An isoleucine sits in a loop of SsgA, a sporulation and cell division protein from Nocardiopsis, and all around it lie side chains of the nanobody we are about to modify. The structures and binding effects that follow all come from computation, and none has been measured.

The target sequence, possibly one domain of the protein: MSAATITHHTQWMSSDDDQTVHDLQLAYDPAHPYAIEARFVLDSSDPDAVLVWEVDRGVLDQGVASWAGDGDVRVRVWTPLPTLVLVELLDGITGRWGRFLARRTELEAFLAETYRLVPSGTEHVDVDATVAALLTGGEL

The starting nanobody: QVQLVESGGGLVQVGGSLRLSCVVSGSRSNNYYMGWYRQAPGKRREMVADIFPSGSTKYAGSVKGRFTISRDNAKKTSYLQMNNVKPEDTGVYYCRLLTFWDYWGQGTQVTVSS

Predicted structure:
Amino acid sequence: MSAATITHHTQWMSSDDDQTVHDLQLAYDPAHPYAIEARFVLDSSDPDAVLVWEVDRGVLDQGVASWAGDGDVRVRVWTPLPTLVLVELLDGITGRWGRFLARRTELEAFLAETYRLVPSGTEHVDVDATVAALLTGGEL
Amino acid sequence: QVQLVESGGGLVQVGGSLRLSCVVSGSRSNNYYMGWYRQAPGKRREMVADIFPSGSTKYAGSVKGRFTISRDNAKKTSYLQMNNVKPEDTGVYYCRLLTFWDYWGQGTQVTVSS
Repeated sequence: MSAATITHHTQWMSSDDDQTVHDLQLAYDPAHPYAIEARFVLDSSDPDAVLVWEVDRGVLDQGVASWAGDGDVRVRVWTPLPTLVLVELLDGITGRWGRFLARRTELEAFLAETYRLVPSGTEHVDVDATVAALLTGGEL
Repeated sequence: QVQLVESGGGLVQVGGSLRLSCVVSGSRSNNYYMGWYRQAPGKRREMVADIFPSGSTKYAGSVKGRFTISRDNAKKTSYLQMNNVKPEDTGVYYCRLLTFWDYWGQGTQVTVSS
């Protein structure tokens, strides 16, 4: 028995001149409790047709509240309209930053679901091993 | 800036084989779509084969079973192996790379002679 993955379909708008709307899946797998996958959907008819950026959960959480960043990800409340969050992702191919606007409440709701599954400060606990131990009496 | 360098085009006899290569310069990541497209004279550019970061592939029906797309992430290279080529495979073959932005190579000519 494995822990459930949380997946949320959303849309982010490019803040660049073309203002393209991107379909995304935000995914959280408790087996990788520090990471959120931002999956950019290239073809909705093919679940493998995605580009994936890993975003540190803590960076996203701090960023939706004010601002945060690491080497490949920058997240901050969008100053012109604080109901939006600016997410910048470094494209390691081009060295250019993709810039996207996301709805703040959607990111907050997604994060809340991830923290209900794996609370802050408990990421080091092996949930699958703990569940397996309970089901088998601790022996395999 | 990203550059795509295609090679391996040329003249090939019907039923023969040819391998096209596309090298992605400056890449530090494997997080990109790669595709091969072709354009025959007077026709629109069409998809031939796709490969995604997952390794998943797709093929146009006209080449399925004869062409194989692959990628070597260590070499930053995509390959199109063309086997049992037919006259209708003649055209300019383009490498496509897609991230947040769309990039195309210069094209390489493939000519199938009988």

Residues are numbered sequentially along each chain, not by an antibody scheme. That isoleucine is the target's Ile93, and the nanobody's CDR1 and CDR3 both reach it. CDR3 also covers a hydrophobic patch on the target's strands, around Phe40, Trp53 and Leu89, while CDR2 faces an acidic loop carrying Asp43, Asp46 and Asp48. Every substitution is made in the binder, and each mutant is compared with the parent sequence, meaning the best design so far.

## Mutant 1: position 52

What does F52Y do to the binder's recognition of the target? Phe52, in CDR2, rests against the target's Leu42 and Ala49.

Result: Predicted recognition looks essentially the same, so the parent sequence stays. Tyrosine keeps both contacts, suggesting that the ring does the work and the hydroxyl adds little.

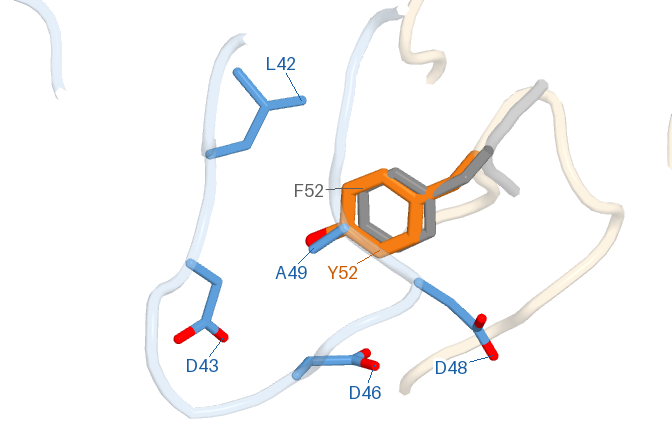
F52Y near the target's Leu42 and Ala49, with the old side chain gray, the new one orange and target residues blue. Here and below, any dashes link polar atoms that lie close in one sampled model; some don't hold up in repeat predictions, and the text doesn't count them.

## Mutant 2: positions 26, 33 and 97

Would G26M, Y33R and L97R together count as affinity maturation? In CDR1, Gly26 grazes the target's Ile93, and Tyr33 its Leu42 and Leu51. Leu97, in CDR3, packs against Ile93.

Result: No, predicted affinity erodes sharply, and no reliable binding pose emerges. Two charged arginines facing greasy side chains are a plausible cause, though the three substitutions cannot be separated.

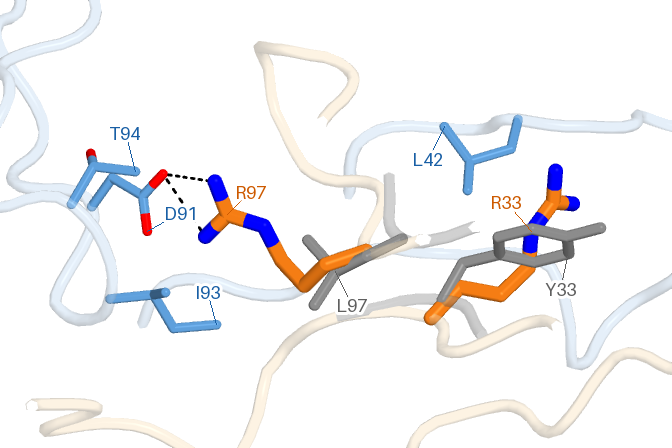
L97R and Y33R with the target's Leu42, Asp91 and Ile93.

## Mutant 3: positions 26, 31 and 56

True or false: G26Y, N31M and S56H make a weaker binder. Gly26 skims the target's Ile93, Asn31 hydrogen-bonds to the backbone of its Val52, and Ser56 lies against its Asp48.

Result: True, the mutant is predicted to be weaker. Tyr26 packs along the target's Ile93, Thr94 and Gly95, and His56 gains a hydrogen bond to Asp46. But methionine cannot make Asn31's bond, and the binder's Val2 loses Ile93. These losses may outweigh the gains.

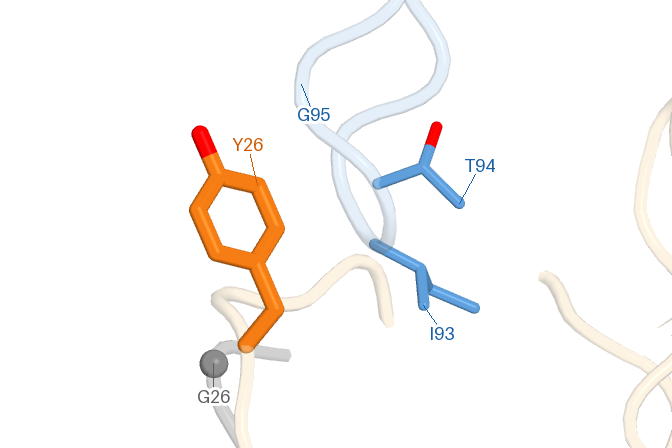
G26Y beside the target's Ile93, Thr94 and Gly95.

## Mutant 4: positions 27, 58 and 100

Hypothetically, would S27T, K58T and F100I make binding worse or better? Ser27 brushes the target's Gly92 and Ile93, and Lys58 forms salt bridges with Asp43 and Asp46. The binder's Phe100 sits in the hydrophobic patch, touching Phe40, Trp53, Leu89 and the target's own Phe100, among others.

Result: Much worse, by prediction, with no convincing complex. Removing a charge pairing while reshaping a central hydrophobic contact may be too much at once.

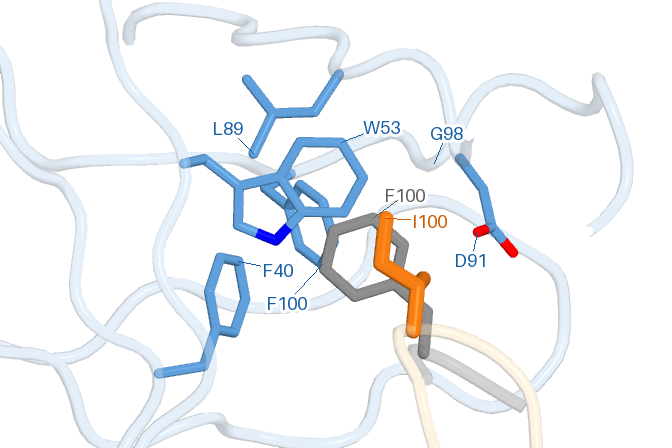
F100I among the target's Phe40, Trp53, Leu89 and Phe100.

## Mutant 5: positions 53, 99 and 103

How do P53H, T99F and Y103H affect recognition? The binder's Pro53 leans on the target's Leu51. Thr99 hydrogen-bonds to Asp91 and packs against it and Ile93, while Tyr103 touches Thr94 and hydrogen-bonds to Arg96.

Result: Predicted recognition suffers badly, and the pose becomes uncertain. Phenylalanine brings bulk and no hydroxyl for Asp91, which could explain it, but either histidine may share the blame.

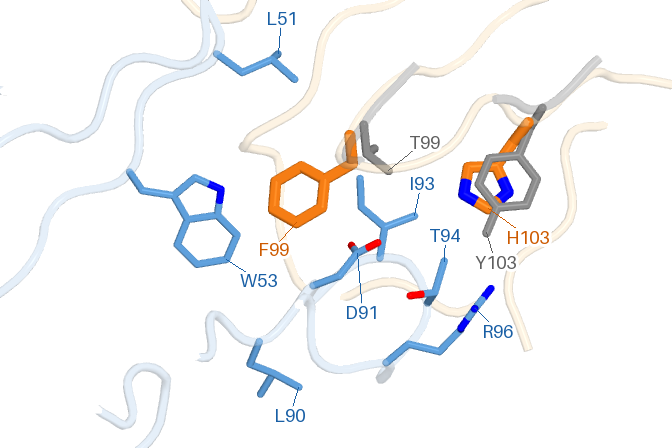
T99F and Y103H near the target's Asp91, Ile93, Thr94 and Arg96.

## Mutant 6: positions 33, 52 and 98

Would Y33V, F52Y and L98F mature the binder's affinity? Tyr33 and Leu98 each make only glancing contact with the target's Leu42 and Leu51, and Phe52 packs against Leu42 and Ala49.

Result: Yes, predicted affinity rises greatly, and this becomes the parent sequence. Val33 settles onto Leu51, Tyr52 keeps the same partners, and Phe98 remains peripheral. The binder's Ser56 gains a hydrogen bond to Asp46, while its Ser29 and Phe100 give up some packing. The compact valine may let the surfaces fit more closely, though this mutant cannot apportion credit.

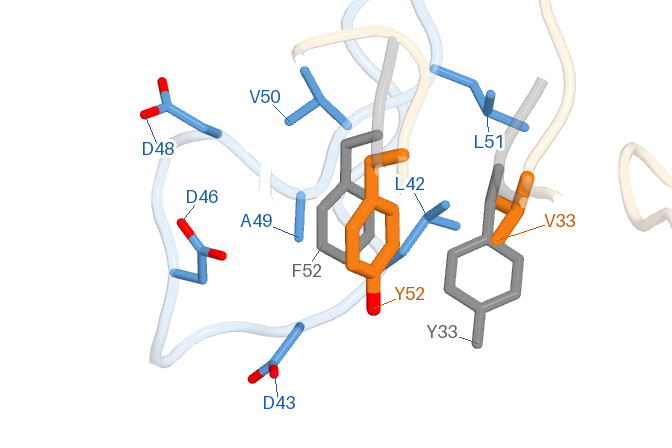
F52Y and Y33V with the target's Leu42, Ala49 and Leu51.

## Mutant 7: position 100

True or false: F100L weakens binding. The binder's Phe100 now contacts the target's Phe40, Trp53, Leu89, Gly98 and Phe100.

Result: False, predicted binding barely shifts, and the parent sequence is kept. Leucine lets go of Leu89 and Gly98 but reaches Leu51. The binder's Phe98 closes onto Leu42 and Leu51, while its Arg28 loses a backbone hydrogen bond to Gly92. The patch seems able to accept a hydrophobic side chain without a ring.

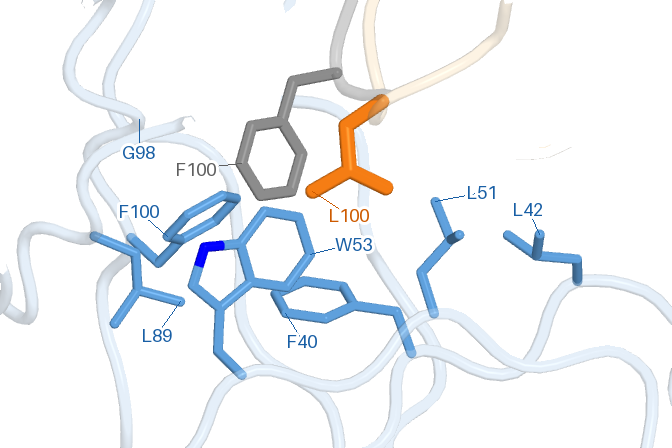
F100L with the target's Phe40, Leu51, Trp53 and Phe100.

## Mutant 8: positions 52, 56 and 103

Would Y52N, S56K and Y103W leave the binder worse or better? Tyr52 covers the target's Leu42 and Ala49, Ser56 hydrogen-bonds to Asp46 and touches Asp48, and Tyr103 just reaches Ile93.

Result: Far worse in the prediction, which finds no dependable pose. Lysine looks a natural partner for the acidic loop, but any benefit may be swamped by losing the ring at 52 or enlarging the one at 103.

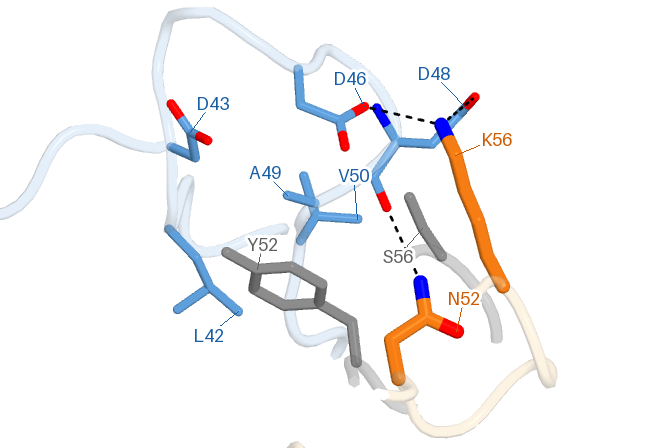
Y52N and S56K facing the target's Leu42, Asp46, Asp48 and Ala49.

## Mutant 9: position 33

What happens to recognition with V33Y, which restores the starting residue? Val33 packs against the target's Leu51.

Result: Predicted recognition drops steeply, and no trustworthy pose remains. The starting design accommodates tyrosine here, so the problem may be crowding alongside Tyr52 and Phe98. In this background, at least, valine matters.

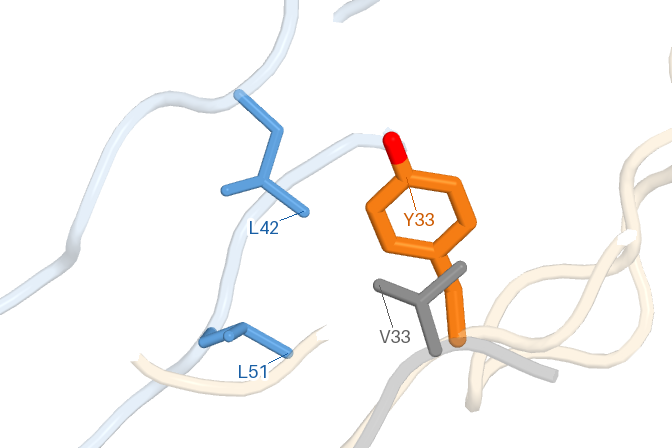
V33Y next to the target's Leu42 and Leu51.

## Mutant 10: position 99

Is T99S an affinity-maturing change? Thr99 hydrogen-bonds to the target's Asp91 and packs against Asp91 and Ile93.

Result: Yes, predicted affinity improves, and this is the new parent sequence. Serine sheds the packing but keeps the hydrogen bond. In CDR1, Arg28 gains a backbone hydrogen bond to Ile93 and contact with Thr94, and Ser29 gains a hydrogen bond to the Gly92 backbone. Removing a methyl group perhaps lets the target's loop settle against CDR1.

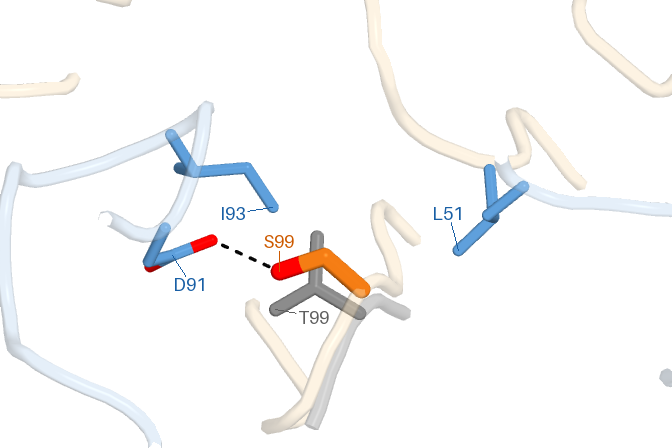
T99S beside the target's Asp91 and Ile93.

## Mutant 11: position 28

True or false: R28S makes a weaker binder. Arg28 pairs backbone to backbone with the target's Gly92 and Ile93, and lies along Thr94 and Gly95.

Result: True, predicted binding weakens. Ser28 only grazes Gly92, the binder's Ser29 loses its hydrogen bonds to that glycine, and Val2 leaves Thr94. Serine has the same backbone atoms, so arginine's long side chain probably helps hold them in position.

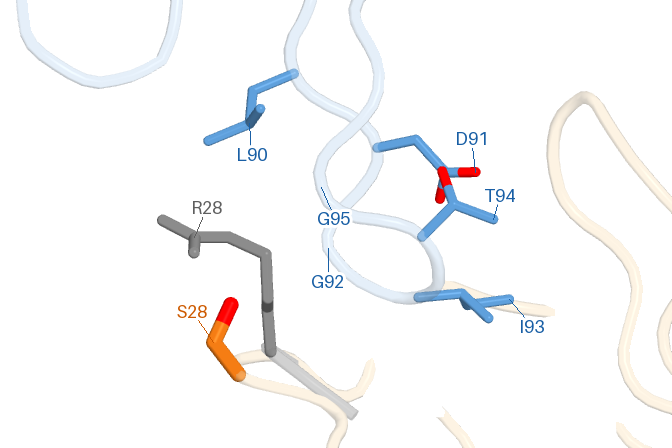
R28S along the target's loop, including Gly92, Ile93, Thr94 and Gly95.

## Mutant 12: positions 26, 52 and 53

Hypothetically, are G26H, Y52F and P53L for worse or for better? Gly26 brushes the target's Ile93, Tyr52 meets Leu42 and Ala49, and Pro53 rests on Leu51.

Result: Much worse, as modelled. His26 and Phe52 keep their predecessors' contacts, but Leu53 finds no stable partner, and the binder's Val33 also loses Leu51. Since phenylalanine and tyrosine were interchangeable at 52 earlier, suspicion falls on losing the proline, whose rigidity may shape CDR2.

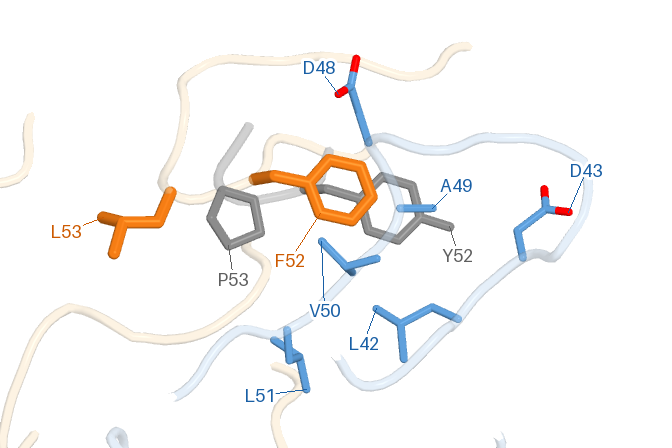
Y52F and P53L near the target's Leu42, Ala49 and Leu51.

## Mutant 13: position 33

How does V33I, which adds a single carbon, affect recognition? Val33 sits against the target's Leu51.

Result: Predicted recognition suffers greatly. Ile33 packs against Leu42 instead. Farther away, the binder's Val2 and Arg28 lose Thr94, and Arg28 loses its backbone bond to Ile93. The fit appears tight enough that slight extra bulk shifts the whole binder.

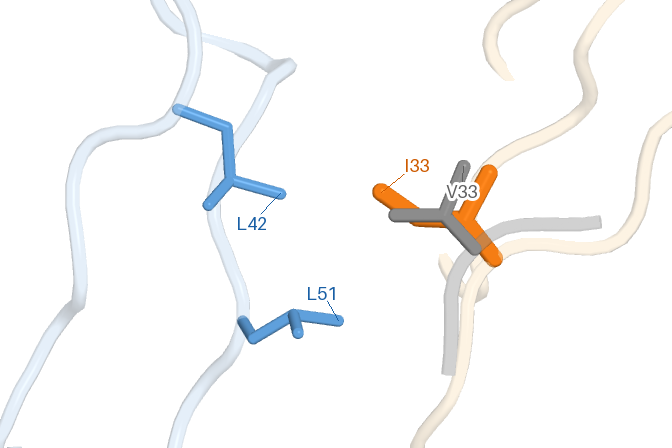
V33I with the target's Leu42 and Leu51.

## Mutant 14: positions 31, 98 and 100

Would N31H, F98L and F100I be considered affinity-maturing? Asn31 hydrogen-bonds to the backbone of the target's Val52, and Phe98 lightly touches Leu42, Leu51 and Ile93. The binder's Phe100 occupies the hydrophobic patch.

Result: No, predicted affinity falls a long way. His31 keeps the hydrogen bond and adds packing on Leu51 and Trp53, while Leu98 stays marginal. Ile100 retains most contacts but misses Phe40, and the binder's Val2 loses Thr94. These modest changes do not readily explain so large a drop.

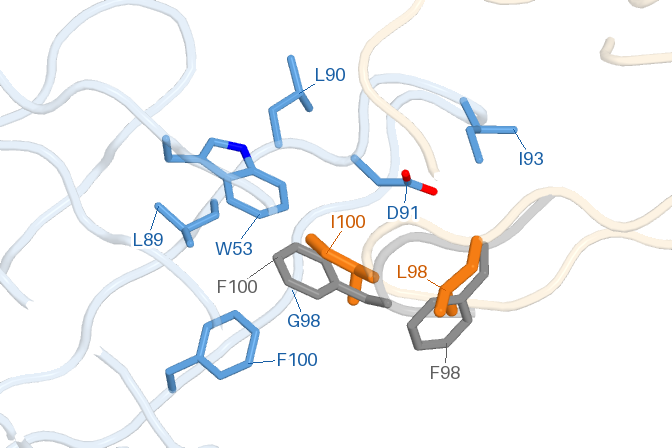
F100I and F98L with the target's Trp53, Leu89, Ile93 and Phe100.

## Mutant 15: position 29

True or false: S29E loosens binding. Ser29 hydrogen-bonds to the backbone of the target's Gly92 through both its side chain and its own backbone.

Result: True, binding is expected to weaken. Glu29 loses these bonds, and the binder's Val2 slips off Thr94. Glutamate cannot donate a hydrogen bond as serine's hydroxyl does, and its charge may be unwelcome near the target's Asp91.

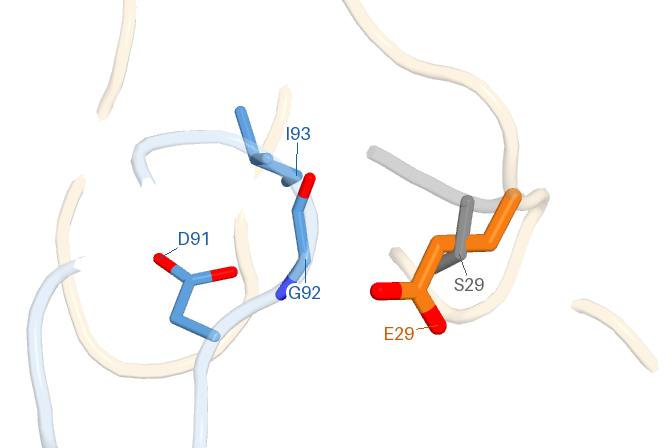
S29E beside the target's Asp91, Gly92 and Ile93.

## Mutant 16: positions 29, 52 and 99

Would S29T, Y52H and S99P make binding worse or better? Ser29 hydrogen-bonds to the target's Gly92, Tyr52 packs against Leu42 and Ala49, and Ser99 hydrogen-bonds to Asp91.

Result: Far worse, by prediction, with no credible pose. Proline offers Asp91 no hydrogen bond donor and constrains the CDR3 backbone, making it a likely contributor, though the other two substitutions could also hurt.

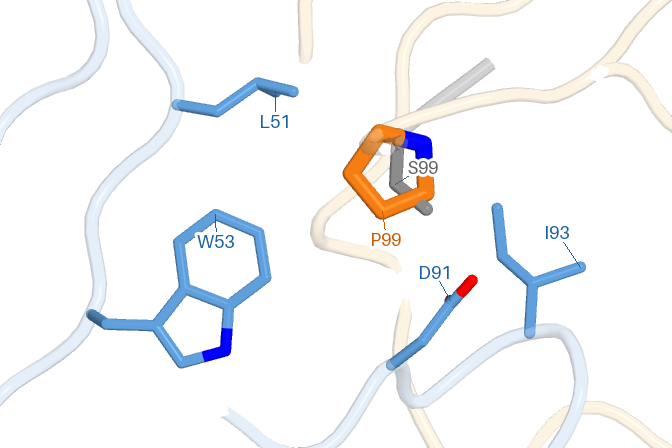
S99P near the target's Asp91 and Ile93.

## Mutant 17: positions 28, 31 and 33

What do R28Y, N31Q and V33M do to recognition? Arg28 follows the target's loop from Gly92 to Gly95, Asn31 bonds to the backbone of its Val52, and Val33 touches Leu51.

Result: Predicted recognition suffers severely, leaving the pose unresolved. Methionine may overfill position 33, as isoleucine and tyrosine seem to, but two other CDR1 contacts are disturbed at the same time.

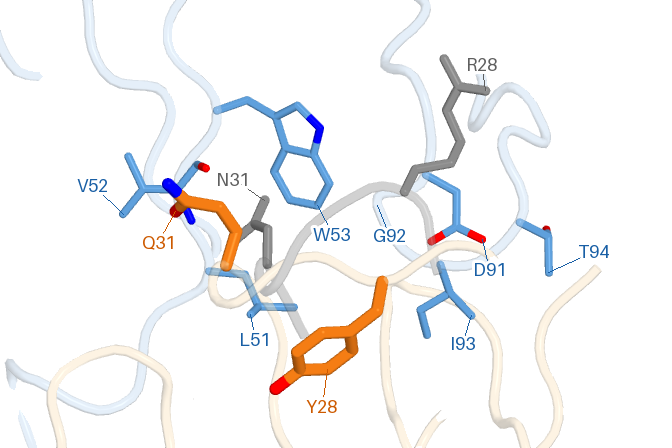
R28Y and N31Q, laid onto the earlier design's pose, near the target's Val52, Gly92 and Ile93.

## Mutant 18: position 52

Would Y52K mature affinity? Tyr52 packs against the target's Leu42 and Ala49, close to the aspartates of the acidic loop.

Result: No, predicted affinity erodes drastically, and no well-supported pose is found. Despite the negative charges nearby, this position's immediate partners are nonpolar, and a flexible, charged lysine probably cannot replace a ring against them.

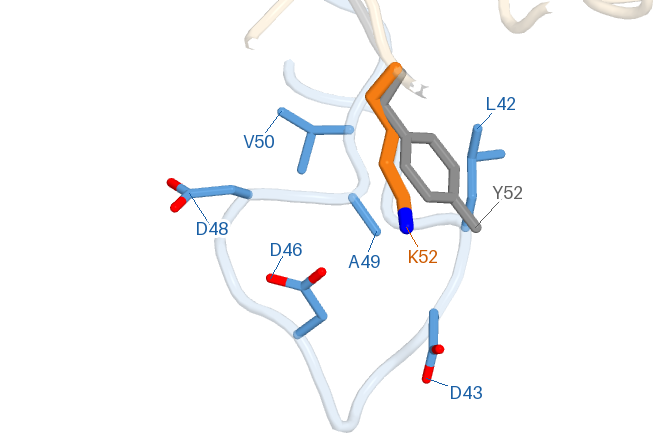
Y52K, laid onto the earlier design's pose, with the target's Leu42, Asp43, Asp46, Asp48 and Ala49.

## What this target wants

The best design is mutant 10, which carries Y33V, F52Y, L98F and T99S. It is predicted to bind far better than the starting nanobody, with a confidently modelled interface.

Its sequence: QVQLVESGGGLVQVGGSLRLSCVVSGSRSNNYVMGWYRQAPGKRREMVADIYPSGSTKYAGSVKGRFTISRDNAKKTSYLQMNNVKPEDTGVYYCRLFSFWDYWGQGTQVTVSS

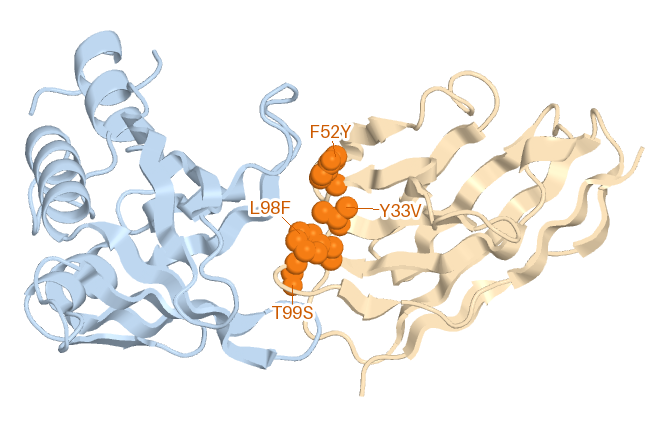
The final complex, with the target pale blue, the binder pale orange and side chains that differ from the start as orange spheres.

On the target's hydrophobic surface, the predictions favor a close fit: valine at binder position 33 against Leu51, and tyrosine or phenylalanine at 52 against Leu42 and Ala49. Position 100 takes phenylalanine or leucine in the patch around Phe40 and Trp53.

Along the target's loop from Asp91 to Gly95, they favor Arg28 and Ser29 for hydrogen bonds to the backbone, and a small serine at 99 for Asp91. The best design also keeps Asn31 and Pro53 against the target's strand, Ser56 and Lys58 at the acidic loop, and Leu97, Trp101 and Tyr103 in CDR3, although none of these is tested alone.

The predictions argue against extra bulk at 33, lysine in place of the ring at 52, a short side chain at 28 and an acid at 29. Above all, they favor keeping the hydrogen bonds between CDR1 and the target's backbone, which can be lost through even a small substitution some distance away.